# Side-chain swaps in a minibinder against 2-dehydro-3-deoxy-phosphogluconate aldolase

The surface covered by the binder was a patch of helices and adjoining loops on 2-dehydro-3-deoxy-phosphogluconate aldolase from Flavobacteriales. The binder, an 89-residue miniprotein, met it mainly with side chains from its β-strands. All structures and binding effects described here, however plausible, were computed and not measured.

Target sequence: MKQNKIREVLSKHPVIPVVTFHAVEEVAPKMEQLIADGIFCIEITLRTPAAFDCIAEAKRLYGDRCSIGMGTVVSVSQIDKAVQLGIDFMVSPGLNATLAPAFEASGIAFIPGVATPSEIIEGLQFGWDTFKFFPANLFGGLAALKAYGQVFPAVKFCPTGGITEETHPDYLALDNIISVGGSWM

Starting binder sequence: GFDFDDLEGARVIESYSLDRYDSDDGDDTRVKNYSFELEDEDGNKYMLIIAYHRRDEDGDREETLRIILVDEDDNLLFNYEETEYEDDN

Predicted structure:
């Protein structure tokens, strides 16, 4: 399966909360709120010193019920930490040739980021067909994704960046969108 | 290219392994991942990853071996991949 079965992971979750934690004690209250709202997925960013501990806590407490993802993955050492933590998926804001073999070798579902046709073409050459469209609001939003659907019919996107509770259904209505990432949740 | 003789005498600082099996309606996958943090005699650090992926689908088997070596700055020093296909085995 392409990208270590990323589409099987994302197809279960039309919305993917992107959350930055500053302390481990924040994890359980946030996860309980998401579950109460019918959301069984989280992408935890690597933007704070506590991030790895928070991901470990989320996986320990909620890994049987929820898909726990690591966001902001930009290095091989972070990919290796994802393997050590046994997380369900990884998200990168971009892609390049250096990270591609490490993502593939990890055995963990992963979604790299693109904004432009050249980046989509590069991802296709790696054998990938599922991408974060990031940051969606700065690179043309719905209009860009409609255009990309005409050019790249086999590609699915997870747009993230500047999407709100009010606007996200418009994205999900497109045939080439598998999930939407956001912070409103 | 990278000369593996430069790793002669390197020591393993830390290692990790993963063995994961997943079966979903006739589509079986196995992932074995081994990672090693290495340090040479000069104190330079590397990460060596050896990964085996197997997928069995509808009587067809695909097996991929990957060997990846990076330095501390994520320079890709070695990247090997070989995939074998077997059907009706």
């Amino acid at each position: 399966m392409k990208q270590n079965k990323i589409r099987e992971v994302l197809s279960k979750h039309p919305v993917i909360p992107v959350v930055t934690f500053h302390a481990v004690e924040e994890v359980a209250p946030k996860m309980e709120q998401l579950i109460a709202d019918g959301i069984f997925c989280i992408e935890i960013t690597l933007r704070t010193p506590a991030a790895f501990d928070c991901i470990a806590e989320a996986k320990r407490l909620y890994g049987d019920r929820c898909s726990i993802g690591m966001g902001t993955v930009v290095s091989v050492s972070q990919i290796d930490k994802a393997v050590q933590l046994g997380i369900d998926f990884m998200v990168s804001p971009g892609l390049n040739a250096t990270l591609a073999p490490a993502f593939e070798a990890s055995g963990i579902a992963f979604i790299p980021g693109v904004a432009t046709p050249s980046e989509i073409i590069e991802g296709l050459q790696f054998g990938w067909d599922t991408f974060k469209f990031f940051p969606a609001n700065l690179f043309g939003g719905l209009a860009a994704l409609k255009a990309y659907g005409q050019v790249f019919p086999a590609v699915k996107f997870c747009p993230t960046g500047g999407i709100t509770e009010e606007t996200h259904p418009d994205y999900l209505a497109l045939d080439n969108i598998i999930s939407v990432g956001g912070s409103w949740m | 290219g990278f000369d593996f003789d430069d790793l002669e005498g390197a020591r393993v600082i830390e290692s990790y392994s993963l063995d994961r099996y997943d079966s979903d309606d006739g589509d079986d996958t196995r992932v074995k991942n081994y990672s090693f943090e290495l340090e040479d005699e000069d104190g330079n650090k590397y990460m060596l990853i050896i990964a085996y992926h197997r997928r069995d689908e509808d009587g067809d088997r695909e097996e991929t071996l990957r060997i990846i070596l990076v330095d501390e700055d994520d320079n890709l020093l070695f990247n090997y991949e070989e995939t074998e296909y077997e059907d009706d085995n």

Each mutant was built on, and compared with, the best design so far. Swapped residues always belong to the binder.

## 1. D74T

The binder's loop residue D74 lay against target S75 and V76 and hydrogen-bonded to the V76 backbone. D74T made predicted binding much weaker and was discarded. The mutant could not be placed reliably on the target, perhaps because threonine could not replace a carboxylate as the backbone's partner.

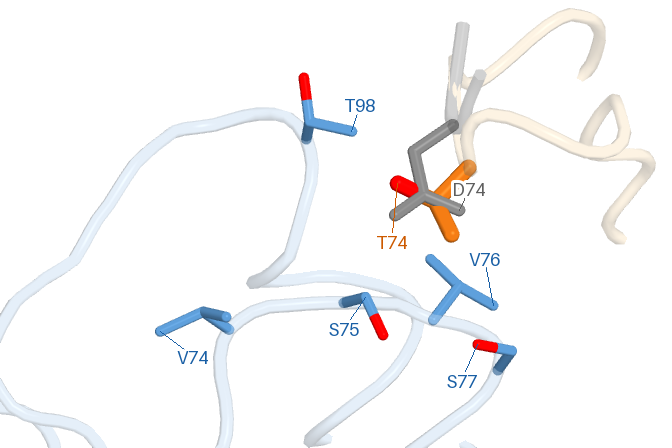
D74T near target S75 and V76, with the old side chain gray, the new one orange and target residues blue. Only one of the repeated predictions is pictured each time, with dashes for its possible hydrogen bonds; only those that persist from model to model count as bonds in the text.

## 2. R66Y

R66, on the fourth strand, touched target E104 and A105 and formed a salt bridge with E104. The prediction was that R66Y strengthened binding greatly, and the mutant became the best design so far. Tyrosine kept both neighbours, although the salt bridge disappeared, as did a bond from binder N33 to the target A105 backbone. A broad ring probably covered this helix better than a flexible, charged chain.

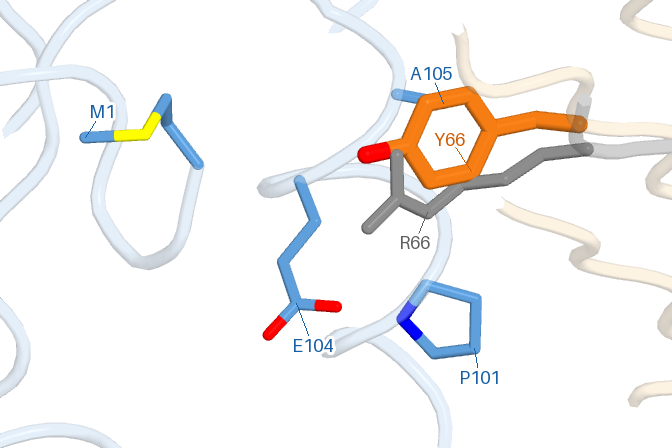
R66Y beside target E104 and A105.

## 3. M47S

M47, on the third strand, rested against target D80. With M47S, the binder was expected to bind far worse, so methionine stayed. Serine gained a hydrogen bond to D80, but this apparently did not repay the loss of a long nonpolar side chain.

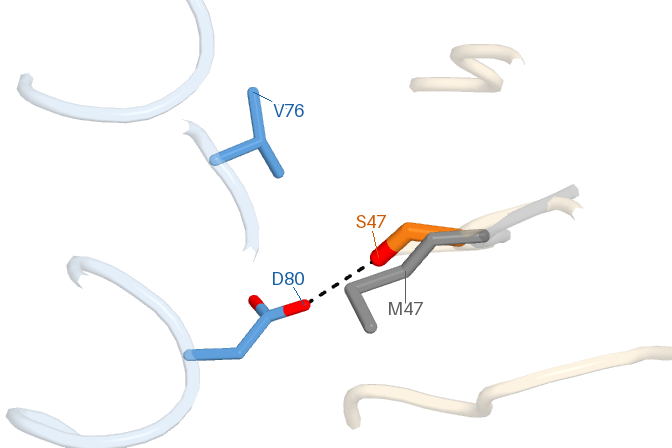
M47S with target V76 and D80.

## 4. R20N

In the best design so far, R20 on the first strand hydrogen-bonded to the backbone of target G107. When R20N was introduced, the modelled complex was much weaker, and the swap was dropped. No dependable binding arrangement emerged; asparagine may have been too short to reach the target loop.

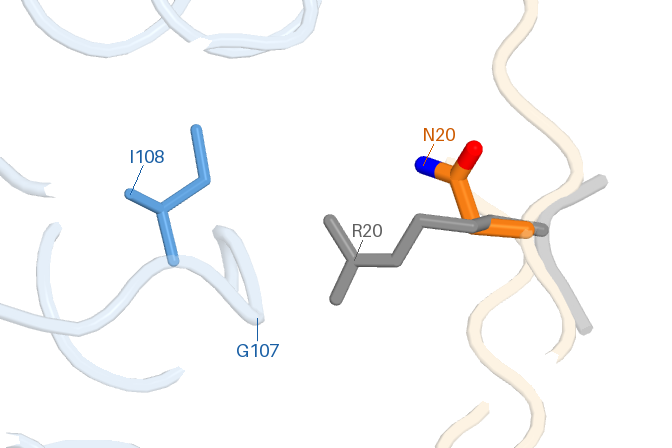
R20N near target G107 and I108.

## 5. S35I

S35, on the second strand, hydrogen-bonded to target D80. With S35I, binding was predicted to be poorer, and serine was retained. Isoleucine touched D80 but could not bond to it, and new bonds from binder Y16 to target D80 and Q84 did not compensate. A small hydroxyl seemed better suited to this spot beside a carboxylate.

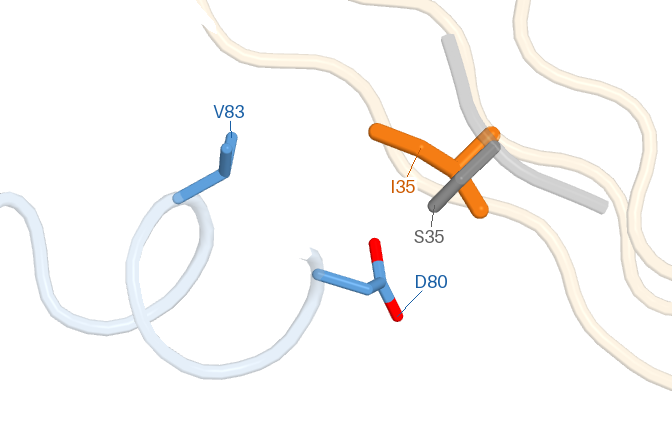
S35I beside target D80 and V83.

## 6. H53Y

H53, on the third strand, touched target A105 and hydrogen-bonded to its backbone. Adding H53Y made computed binding far weaker, and it was not kept. Tyrosine found no lasting contact, and binder V31 left target G107. The larger ring probably could not present a donor where histidine had.

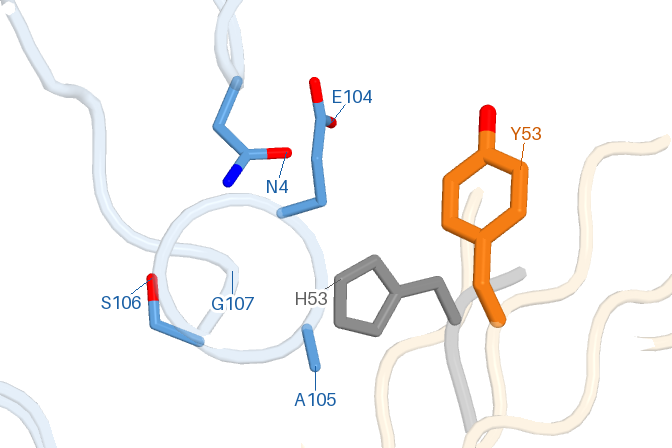
H53Y with target E104, A105, S106 and G107.

## 7. D74Y

Binder D74 now touched target S75, V76 and L99, still bonding to the V76 backbone. D74Y weakened predicted binding sharply and was set aside. As with threonine, the mutant's placement was uncertain, suggesting that neither a small nor a large neutral residue could stand in for aspartate.

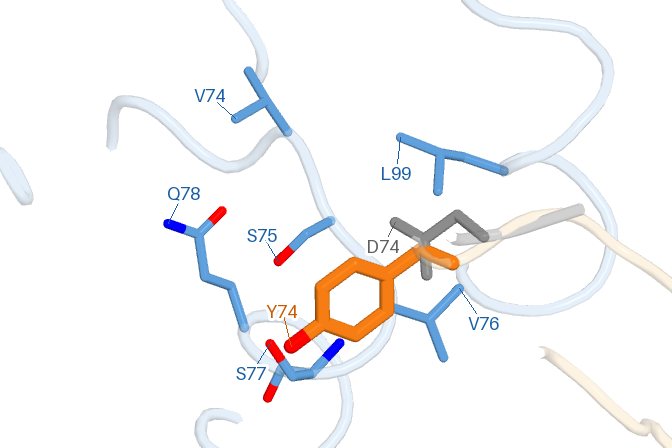
D74Y near target S75, V76 and L99.

## 8. R20Y and E62M

R20Y replaced the arginine bonded to the target G107 backbone, while E62M changed a fourth-strand residue with no stable target contact. The expectation was that the pair weakened binding greatly, and neither was kept. Neither new side chain engaged the target, though binder D22 and T29 gained polar contacts with target K5, and binder D24 approached the like-charged target E8. Losing arginine was a plausible cause, but the swaps were not separated.

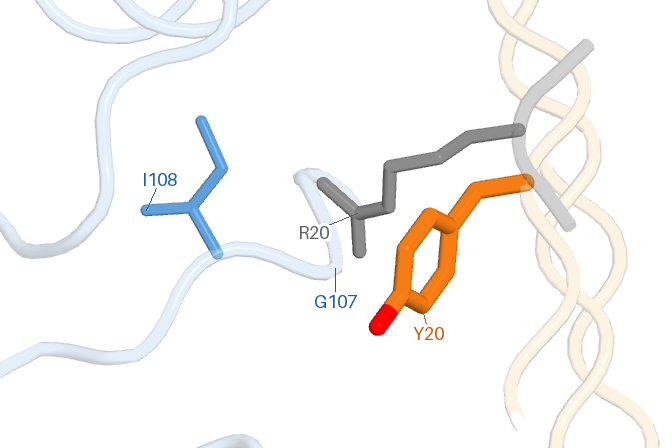
R20Y near target G107 and I108.

## 9. R20L and N79L

R20L again replaced the partner of target G107, and N79L altered a fifth-strand residue lying against target P101. With both swaps, the binder was predicted to bind much worse, so both were dropped. Binder L79 still met the proline, whereas L20 had no persistent contact. Leucine's inability to hydrogen-bond may have mattered at position 20, but the effect of N79L alone remained unknown.

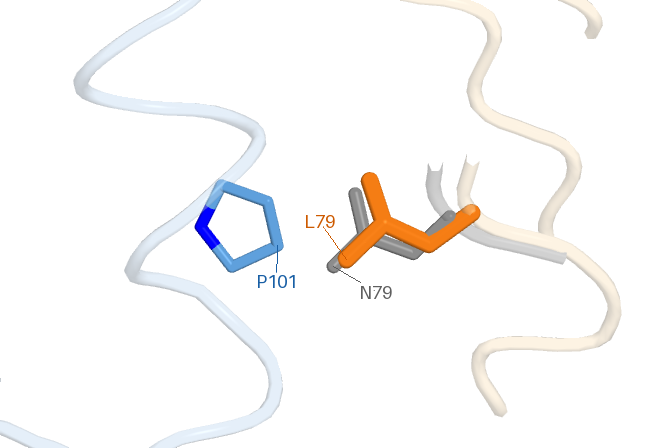
N79L beside target P101.

## 10. R20E

R20E reversed the charge of the side chain bonded to the target G107 backbone. When it was introduced, the computed complex was far weaker, and arginine stayed. The mutant had no convincing position on the target. Taken together, the swaps here suggested that this loop favored a long, positively charged hydrogen-bond donor.

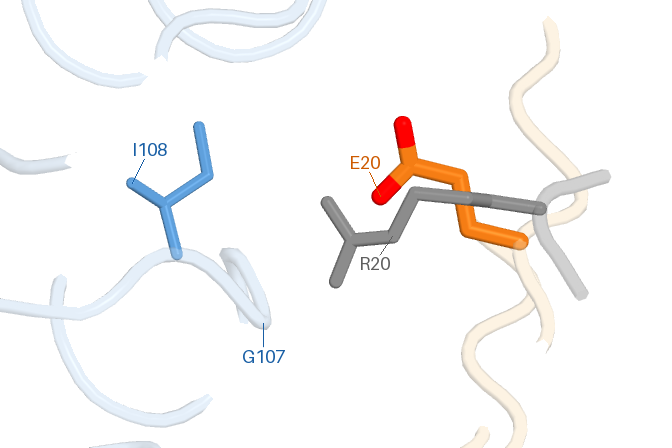
R20E near target G107 and I108.

## 11. Y16F and E37Y

Y16, on the first strand, lay against target V83 and Q84, while second-strand E37 made no steady contact. With Y16F and E37Y, binding was predicted to be better, and this mutant became the best design so far. Phenylalanine kept the same neighbours, and binder Y37 touched target D80 and hydrogen-bonded to D80 and Q84. Binder R20 and N33 also gained bonds to the backbones of target S106 and A105. Removing a negative charge near D80 may have helped, although neither swap could be credited alone.

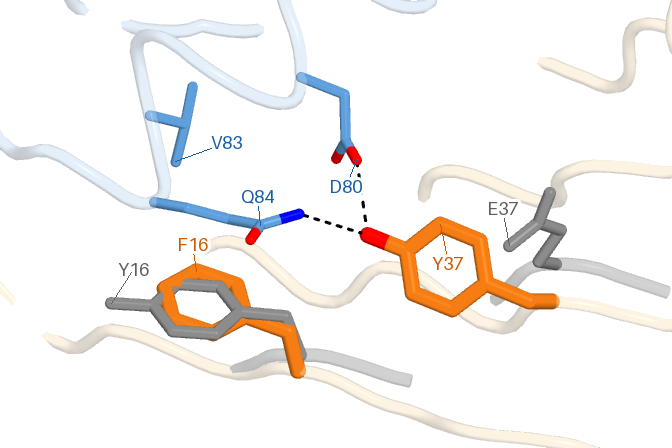
Y16F and E37Y with target D80, V83 and Q84.

## 12. N33S and S35A

On the second strand, N33 touched target V83 and bonded to the A105 backbone, and S35 bonded to target D80. Adding N33S and S35A made expected binding much weaker, and both were discarded. The smaller residues only grazed V83 and D80, respectively, and binder F16 lost contact with V83. Together the swaps probably hollowed out the middle of the interface.

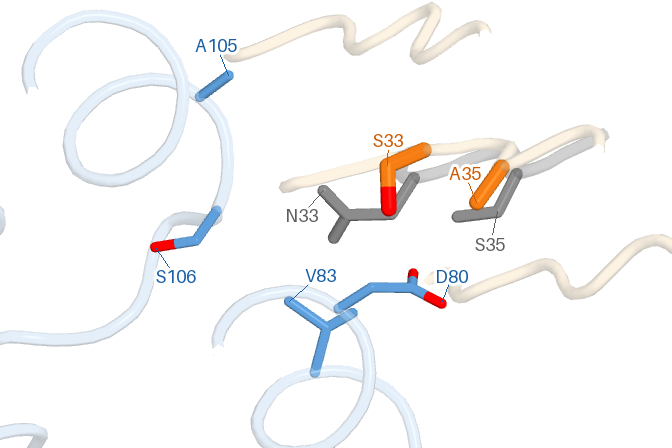
N33S and S35A with target D80, V83 and A105.

## 13. T29S

T29, on the second strand, only brushed target K5. T29S made predicted binding essentially no different and was not adopted. Serine lost that contact, and the salt bridge from binder D27 to K5 also vanished, suggesting that this edge contributed little.

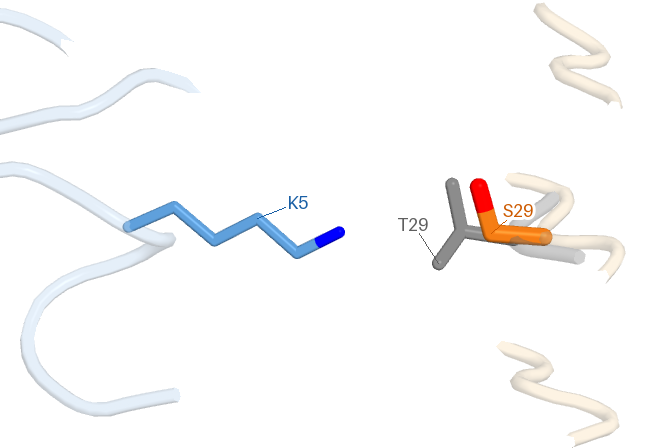
T29S near target K5.

## 14. Y37W

Binder Y37 touched target D80 and hydrogen-bonded to D80 and Q84. The prediction was that Y37W left binding about unchanged, so tyrosine stayed. Tryptophan made only glancing contact with D80, which implied that the tyrosine's hydrogen bonds were not essential.

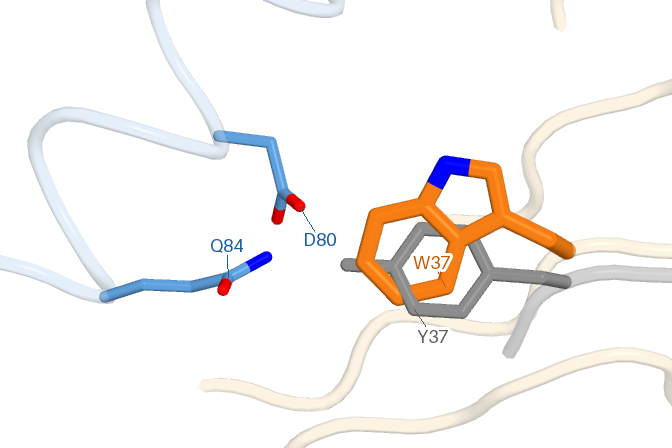
Y37W beside target D80 and Q84.

## 15. S35N and V70I

S35 bonded to target D80, and V70, on the fourth strand, sat against target V76. With S35N and V70I, the binder was expected to bind far worse, and neither was carried forward. Both new residues kept those interactions, while binder Y37 lost its bond to target Q84. The contacts did not explain so large a change, though extra bulk at either site may have disturbed the fit.

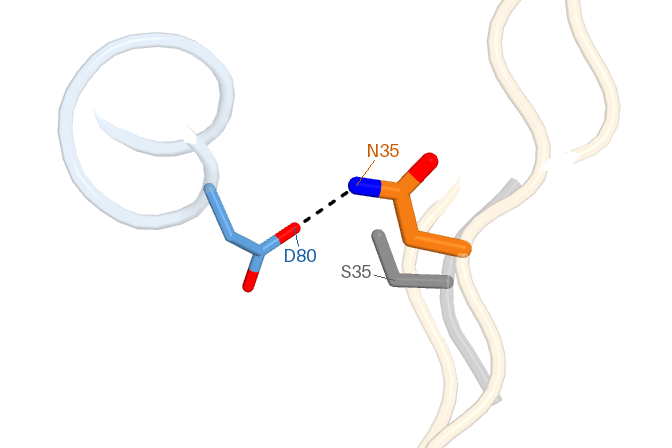
S35N beside target D80.

## 16. Y66H

Binder Y66 covered target E104 and A105. When Y66H was introduced, the modelled complex was weaker, and tyrosine was retained. Histidine reached the same residues, but binder L76 lost contact with target T98 and binder Y37 no longer lay against target D80. As the comparison with arginine had suggested, a broad, less polar ring seemed to suit this site.

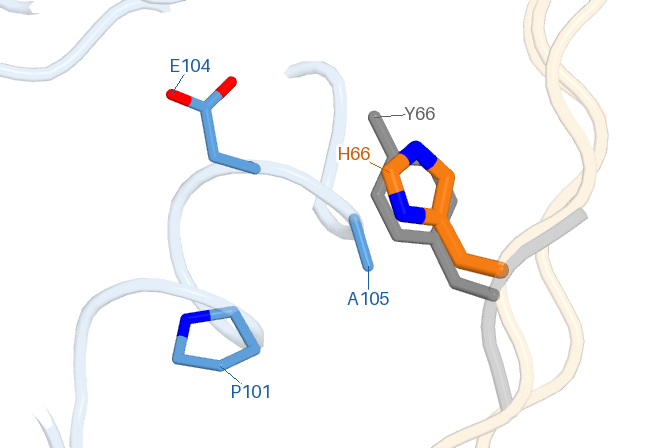
Y66H with target P101, E104 and A105.

## 17. S35K

S35K put a positive charge in place of the serine bonded to target D80. With this swap, binding was predicted to be much poorer, and it was dropped. The mutant could not be positioned with confidence, despite the complementary charges. Like isoleucine and perhaps asparagine, lysine may have been too large for the space.

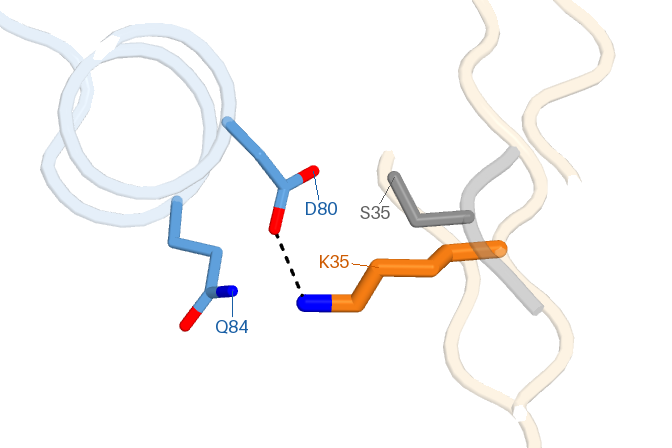
S35K near target D80 and Q84.

## 18. N33Y

Binder N33 touched target V83 and hydrogen-bonded to the A105 backbone. Adding N33Y made computed binding tighter, and the swap was kept. Tyrosine gave up the backbone bond but lay against target V83, A105 and S106 and bonded to D80. Its ring probably filled the space between these helices, outweighing contacts lost by binder Y37.

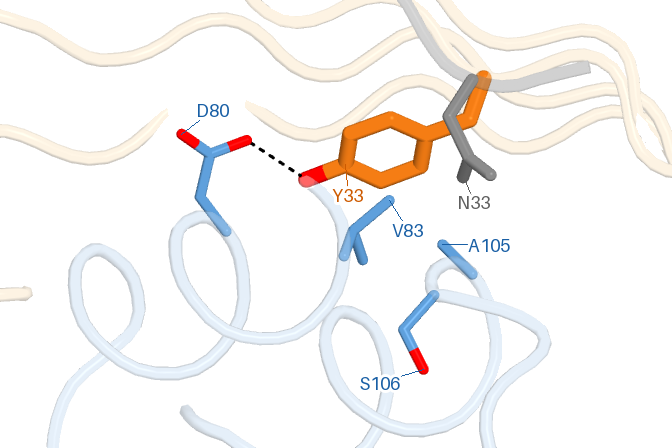
N33Y with target D80, V83, A105 and S106.

## What the target favored

This last mutant, carrying Y16F, N33Y, E37Y and R66Y, was the best design overall. Its modelled interface was confident, and its predicted binding was far better than that of the starting binder.

Final binder sequence: GFDFDDLEGARVIESFSLDRYDSDDGDDTRVKYYSFYLEDEDGNKYMLIIAYHRRDEDGDREETLYIILVDEDDNLLFNYEETEYEDDN

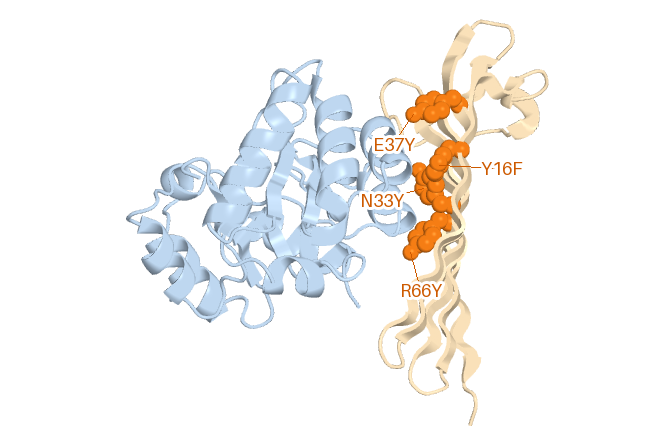
The final complex, with the target pale blue, the binder pale orange and the side chains changed from the start as orange spheres.

The predictions favored aromatic cover over the target's helices: tyrosine at binder position 66 against E104 and A105, and at position 33 across V83, A105 and S106. Around target D80, they favored a small serine at binder position 35 and a long, nonpolar methionine at 47. Phenylalanine at 16 and tyrosine at 37 helped as a pair, with tryptophan also tolerated at 37. Binder I68, V70, L76 and N79 completed the contact with target P101 and V76, but were never changed singly.

The predictions also favored keeping the binder side chains that gripped the target's backbone: R20 at G107, H53 at A105 and D74 at V76. The changes to avoid were replacing these anchors, enlarging position 35, and trading the bulk at 47 or 66 for a smaller polar residue.